The target is the molybdopterin synthase sulfur carrier subunit from Bacteroidota.

Target sequence: MIIKVLLFGVLAEKAGKEELKIENISSLDELNKHINDKYPSFKNIQFRFSVNRILISGNKKLKEGDEVAMLPPFAGG

Starting nanobody, numbered sequentially along the chain: EVQLVESGGGLVQPGGSLRLSCAASGRSISKYTVGWFRQAPGQEREFVALIFLPVDVKDYSDSAKGRFTISRDNAKNTVYLQMNSLKPEDTGVYFCAARDRTRVSERYWGQGTQVTVSS

All structures and binding effects described here are predicted by computation, and none has been measured in a laboratory.

## Candidate 1: D100S

The starting nanobody is the first baseline. Its D100, in CDR3, makes no steady contact with the target. Does a swap to serine matter?

Result: D100S is predicted to boost binding and becomes the baseline. S100 has no lasting target contact either, so the contacts do not explain the gain.

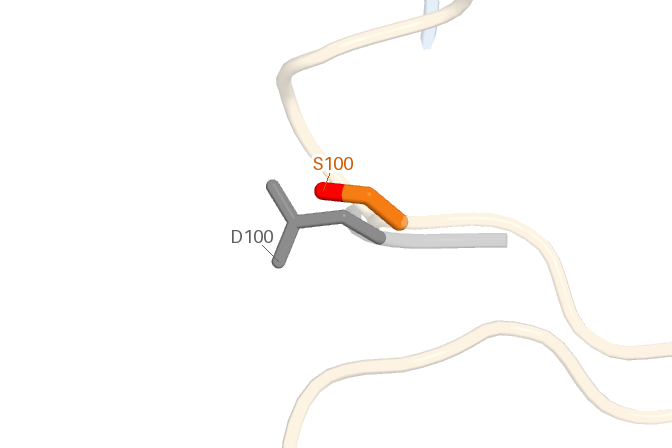
D100S, with no target residue near enough to draw; close-ups show the old side chain in gray, the new one in orange and target residues in blue. These views use one predicted model apiece and draw its polar contacts as dashes; the discussion ignores those that don't recur across predictions.

## Candidate 2: V55D

In CDR2, V55 rests against target F8, and its backbone hydrogen-bonds to target R53. What happens with aspartate here?

Result: The modelled interface deteriorates sharply, and the baseline stays. No reliable binding pose emerges, so new contacts cannot be assigned. A charge is probably costly against the nonpolar F8 ring, especially with the target's acidic E67 nearby.

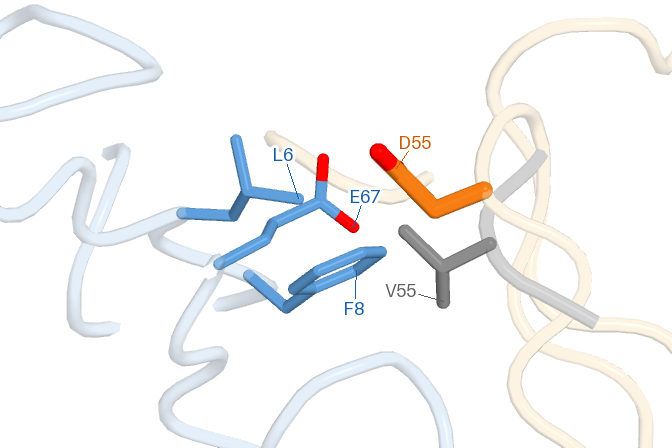
V55D with target L6, F8 and E67.

## Candidate 3: D59F

CDR2 residue D59 forms a salt bridge with target R48 and touches target L55. Can phenylalanine take its place?

Result: Predicted binding is essentially unchanged, and D59 is kept. F59 lies against R48 and L55, while the backbone hydrogen bond from binder V55 to target R53 disappears. Packing by the ring may roughly offset the lost polar interactions.

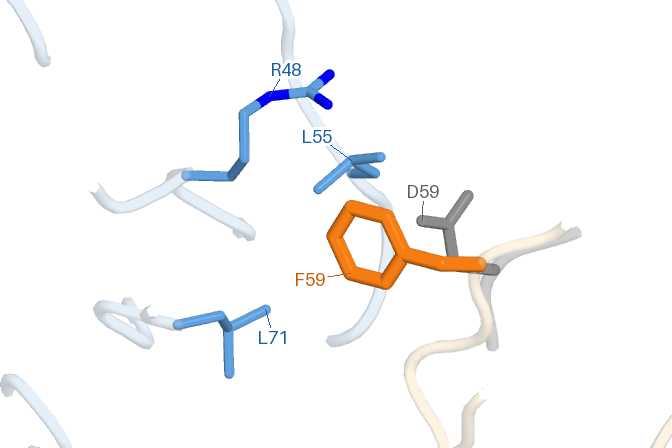
D59F with target R48, L55 and L71.

## Candidate 4: R101K

R101 in CDR3 hydrogen-bonds to the backbone of target L7 and E18, forms a salt bridge with E18 and leans on F8. Its own backbone bonds to that of target G9. Is lysine equivalent?

Result: R101K is a poorer predicted binder, so arginine stays. Lysine preserves these contacts except the hydrogen bond to the E18 backbone. Arginine's broad guanidinium group can probably reach more acceptors at once than lysine's amine.

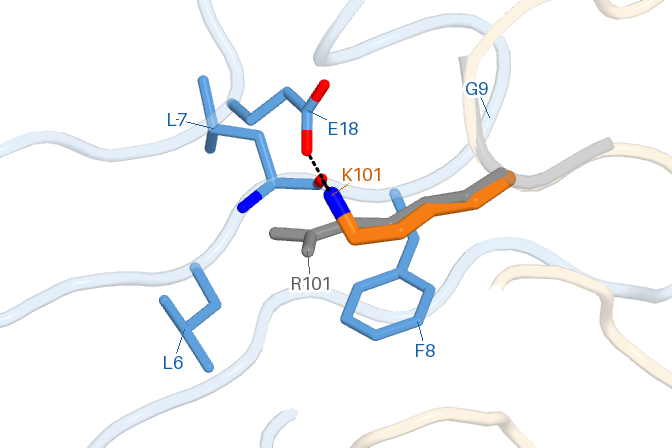
R101K with target L6, L7, F8, G9 and E18.

## Candidate 5: F52S

The ring of F52, in CDR2, sits against target F8 and L71. How does serine fare?

Result: F52S is expected to hurt binding severely and is dropped. The model cannot place this binder with confidence. A small polar side chain probably leaves unfilled the hydrophobic space that the ring occupied.

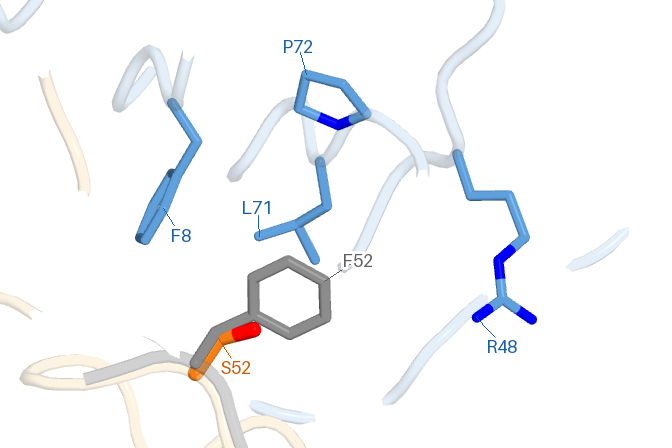
F52S with target F8, R48, L71 and P72.

## Candidate 6: A98D

A98 in CDR3 only grazes target F74. What does aspartate do here?

Result: A98D is predicted to diminish binding and is set aside. D98 still only brushes F74, but other contacts shift. Binder V55 loses its hydrogen bond to target R53, and binder V57 and D59 lose their packing on target S50 and L55, respectively. Binder R99 gains contact with target G77, while binder R72 approaches the like-charged target R53. The new charge may disturb the loop and shift how the nanobody sits.

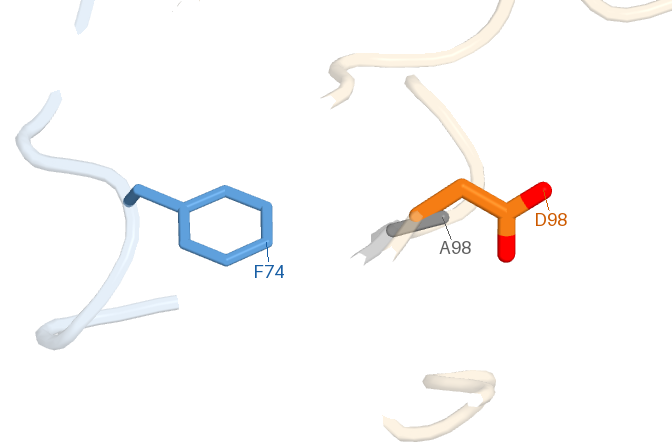
A98D with target F74.

## Candidate 7: V55A

Binder V55 still touches target F8 and bonds through its backbone to target R53. What follows from trimming it to alanine?

Result: The modelled interface improves, and V55A enters the baseline. A55 keeps the F8 contact without the backbone bond. Binder K31 gains a salt bridge with target E18, and binder D56 settles against target R53. The benefit may come from these adjustments elsewhere more than from smaller size itself.

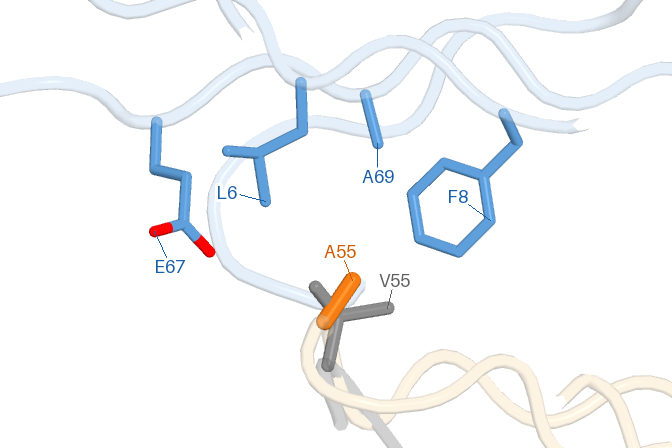
V55A with target L6, F8, E67 and A69.

## Candidate 8: F52Y

Binder F52 contacts target F8 and L71. Does adding a hydroxyl to its ring make a difference?

Result: Predicted binding holds about level, and F52 remains. Tyrosine keeps both contacts and adds a hydrogen bond to the backbone of target P72, which may only repay the cost of taking the hydroxyl out of water. Together with F52S, this suggests that the ring is what counts.

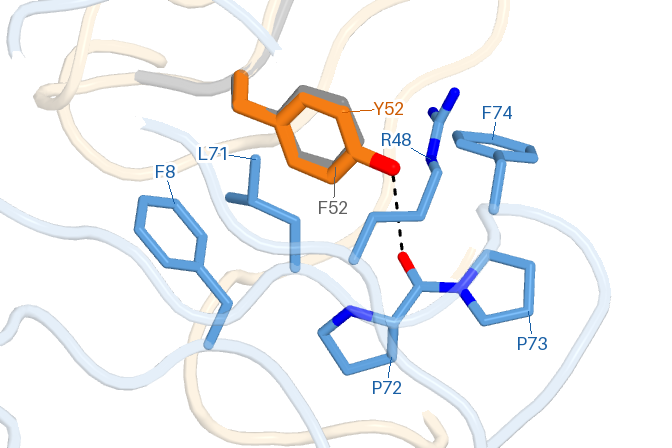
F52Y with target F8, R48, L71, P72, P73 and F74.

## Candidate 9: A55I

The baseline's A55 touches only target F8. How does the larger, branched isoleucine compare?

Result: A55I is a better predicted binder and becomes the baseline. I55 reaches target L6 and R53 as well as F8. Binder K31 loses its salt bridge with target E18, and binder D56 its packing and salt bridge with R53, but wider nonpolar contact probably outweighs this. Since alanine also beat valine, size alone does not explain this position.

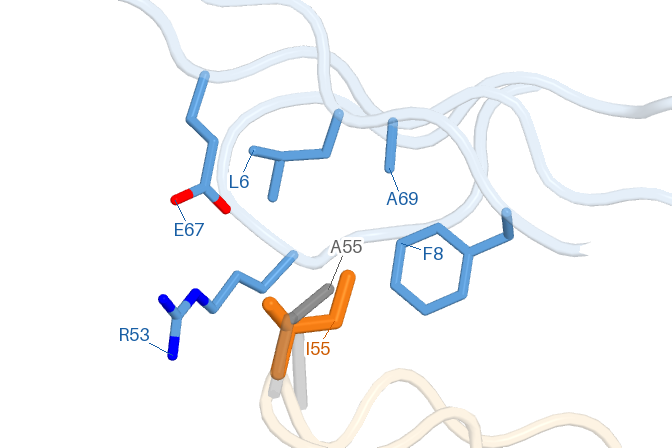
A55I with target L6, F8, R53, E67 and A69.

## Candidate 10: I55L/R107I

Binder I55 lies against target L6, F8 and R53, while R107 in CDR3 rests on target F74. What happens when they become leucine and isoleucine, respectively?

Result: The pair is expected to hurt binding, and neither swap is kept. The new leucine retains L6 and F8 but trades packing on R53 for a backbone hydrogen bond to it. I107 still touches F74. Leucine's shape may fit less well, but either swap could be responsible.

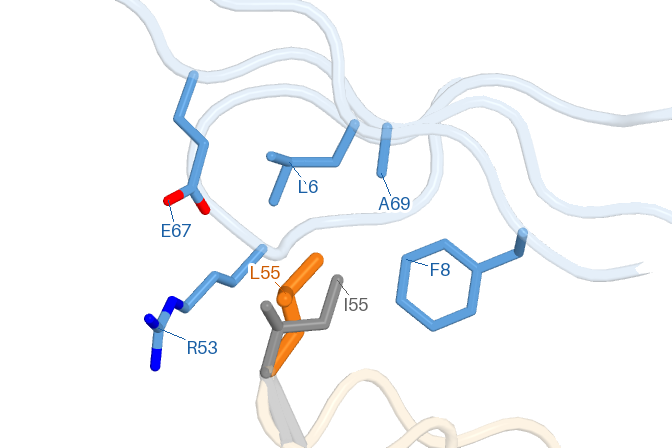
I55L with target L6, F8, R53, E67 and A69.

## Candidate 11: P54L/T102S

P54 in CDR2 hardly reaches target R53, and T102 in CDR3 touches target A12 and E18. How do leucine at 54 and serine at 102 fare together?

Result: The modelled interface improves, and both join the baseline. L54 adds to the nonpolar cover over target F8. S102 keeps threonine's contacts and gains a hydrogen bond to E18. Either addition could help, and their shares cannot be separated.

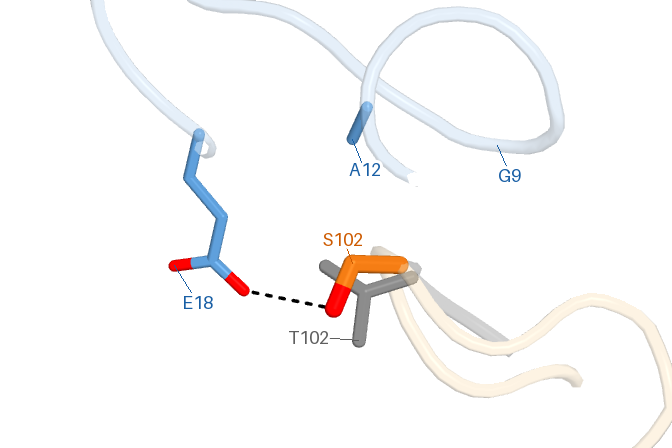
T102S with target G9, A12 and E18.

## Candidate 12: L50I/R107V

L50 in CDR2 contacts target F74, while binder R107 now only skims the target's tail at A75, G76 and G77. What do isoleucine at 50 and valine at 107 bring?

Result: Together they are predicted to boost binding, and both are carried forward. I50 and V107 each sit against F74, and binder D59 regains contact with target L55. Compact branched side chains may enclose the F74 ring more snugly, though neither swap is tested alone.

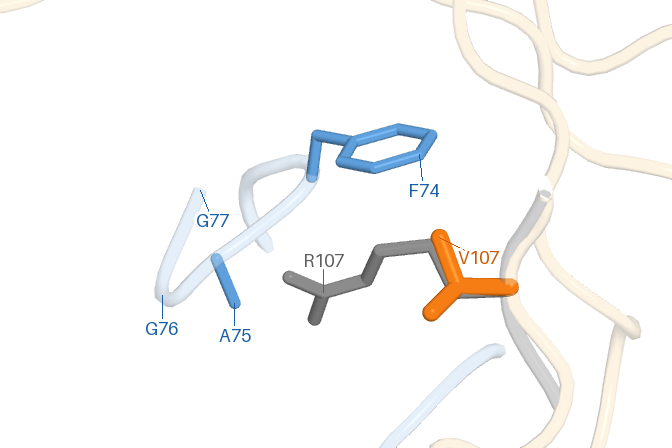
R107V with target F74, A75, G76 and G77.

## Candidate 13: G35L

Binder G35, in the CDR1 region, makes only marginal contact with target F74. What is the effect of giving it a leucine side chain?

Result: The modelled interface deteriorates, so glycine stays. L35 does reach F74, but binder A97 and V107 lose their hold on it. Leucine probably fills space the ring needs, pushing it away from its other partners.

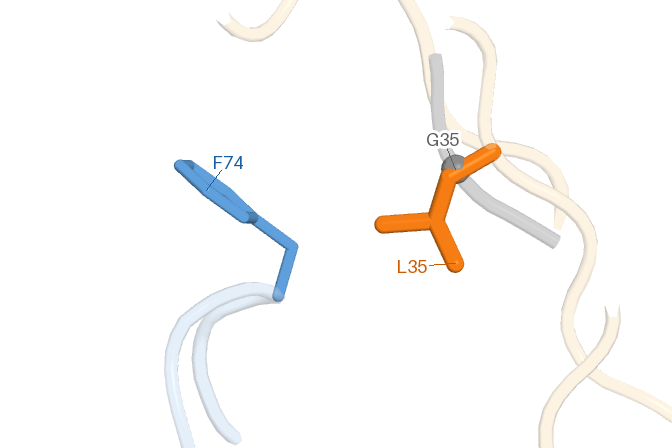
G35L with target F74.

## Candidate 14: A98V

Binder A98 remains at the fringe of target F74. How does valine do here?

Result: Predicted binding hardly moves, and the baseline keeps alanine. V98 also only grazes F74. The position seems to tolerate modest nonpolar bulk, which suggests that the trouble with A98D lies in its charge.

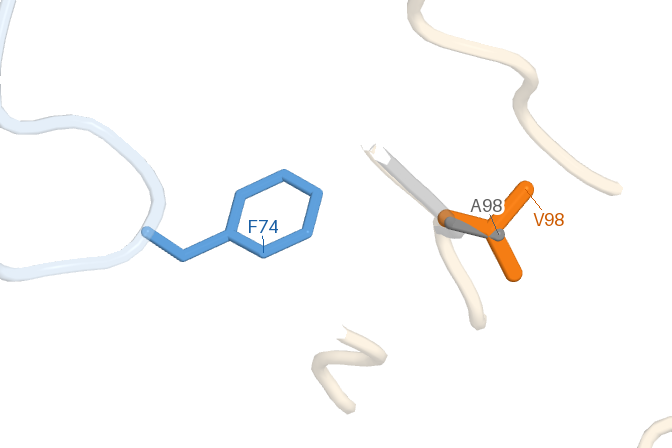
A98V with target F74.

## Candidate 15: S102E

Binder S102 touches target E18 and hydrogen-bonds to it. What happens with glutamate?

Result: S102E is a poorer predicted binder and is not kept. The hydrogen bond gives way to a negative charge close to E18, and binder V104 loses its packing and backbone hydrogen bond with target E13. Repulsion probably pushes this stretch of CDR3 off the acidic surface.

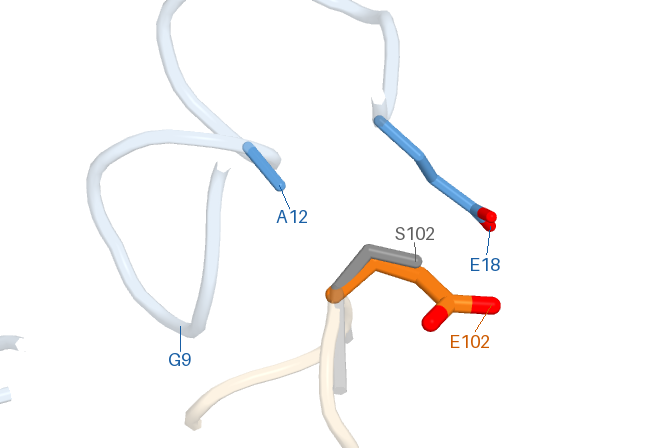
S102E with target G9, A12 and E18.

## Candidate 16: A97L

A97 in CDR3 sits against target F74. How does a longer nonpolar side chain compare?

Result: A97L is predicted to diminish binding, leaving the baseline as it is. L97 touches F74, but binder V107 no longer does, and binder R99 loses its hydrogen bond to the F74 backbone. As with G35L, added bulk appears to crowd the ring out of position.

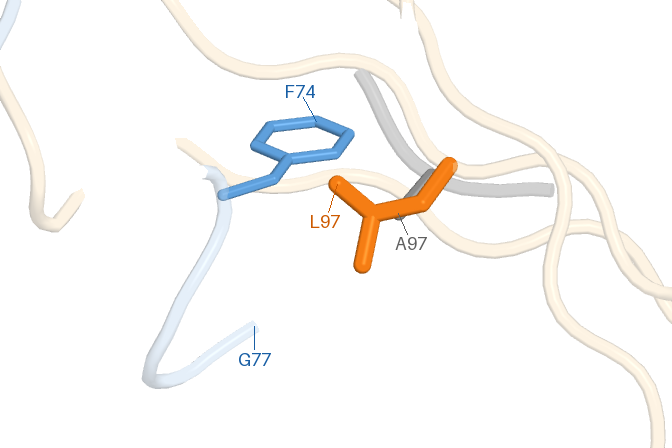
A97L with target F74 and G77.

## Candidate 17: R99E

R99 in CDR3 lies against target F74 and hydrogen-bonds to its backbone. What does reversing the charge do?

Result: R99E is expected to help binding and is adopted. E99 touches F74 and A75 and hydrogen-bonds to the backbone of target A75 and G76. Binder V104 gains packing on A75 while losing it on target E13. The carboxylate probably accepts bonds from the tail's backbone NH groups, which arginine's side chain cannot do.

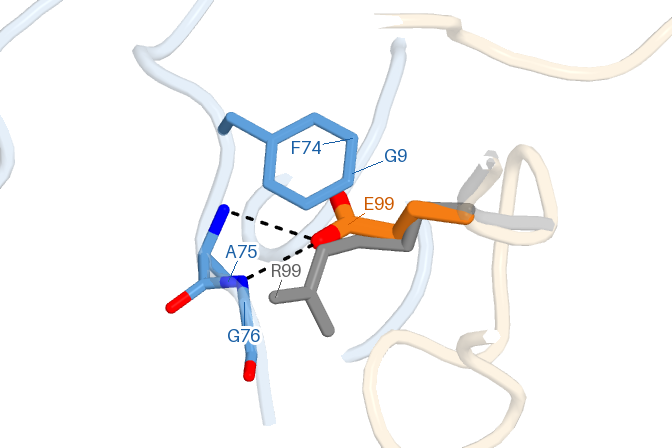
R99E with target G9, F74, A75 and G76.

## The final design

Candidate 17 is the best overall, carrying L50I/P54L/V55I/R99E/D100S/T102S/R107V relative to the start. It is a far better predicted binder than the starting nanobody, and its interface is modelled with confidence.

Final sequence: EVQLVESGGGLVQPGGSLRLSCAASGRSISKYTVGWFRQAPGQEREFVAIIFLLIDVKDYSDSAKGRFTISRDNAKNTVYLQMNSLKPEDTGVYFCAAESRSRVSEVYWGQGTQVTVSS

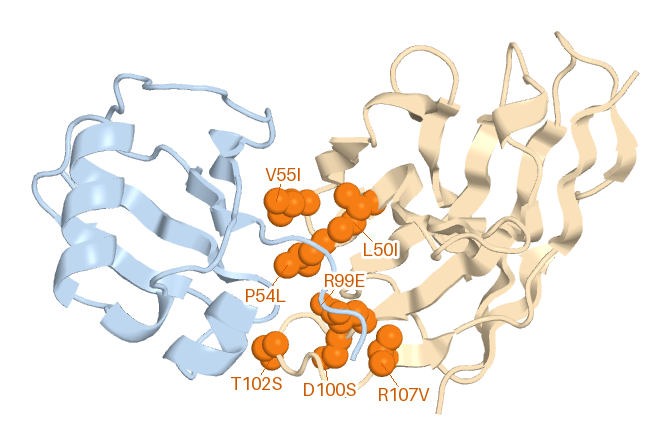
The final complex, with the target in pale blue, the binder in pale orange and side chains that differ from the start as orange spheres.

## What this target wants

The predictions favor nonpolar cover over target F8 and L71, supplied by binder F52, L54, I55 and V57. Position 52 needs a ring, either phenylalanine or tyrosine, and serine there is very costly. At 55, isoleucine does best and aspartate should be avoided. Nearby, binder D59 pairs with target R48, though phenylalanine serves about equally.

Target F74 is held by binder F37, I50, A97, E99 and V107. The predictions favor leaving its ring room, with G35 and A97 kept small, since leucine at either displaces other contacts. Position 98 accepts alanine or valine but fares worse with aspartate.

The favored polar contacts are specific. Glutamate at binder 99 engages the backbone of target A75 and G76, and arginine at 101 grips target E18 and the nearby backbone better than lysine. Position 102 suits a small hydroxyl side chain facing E18, where a negative charge should be avoided. Serine is preferred to aspartate at 100, although no direct contact accounts for it.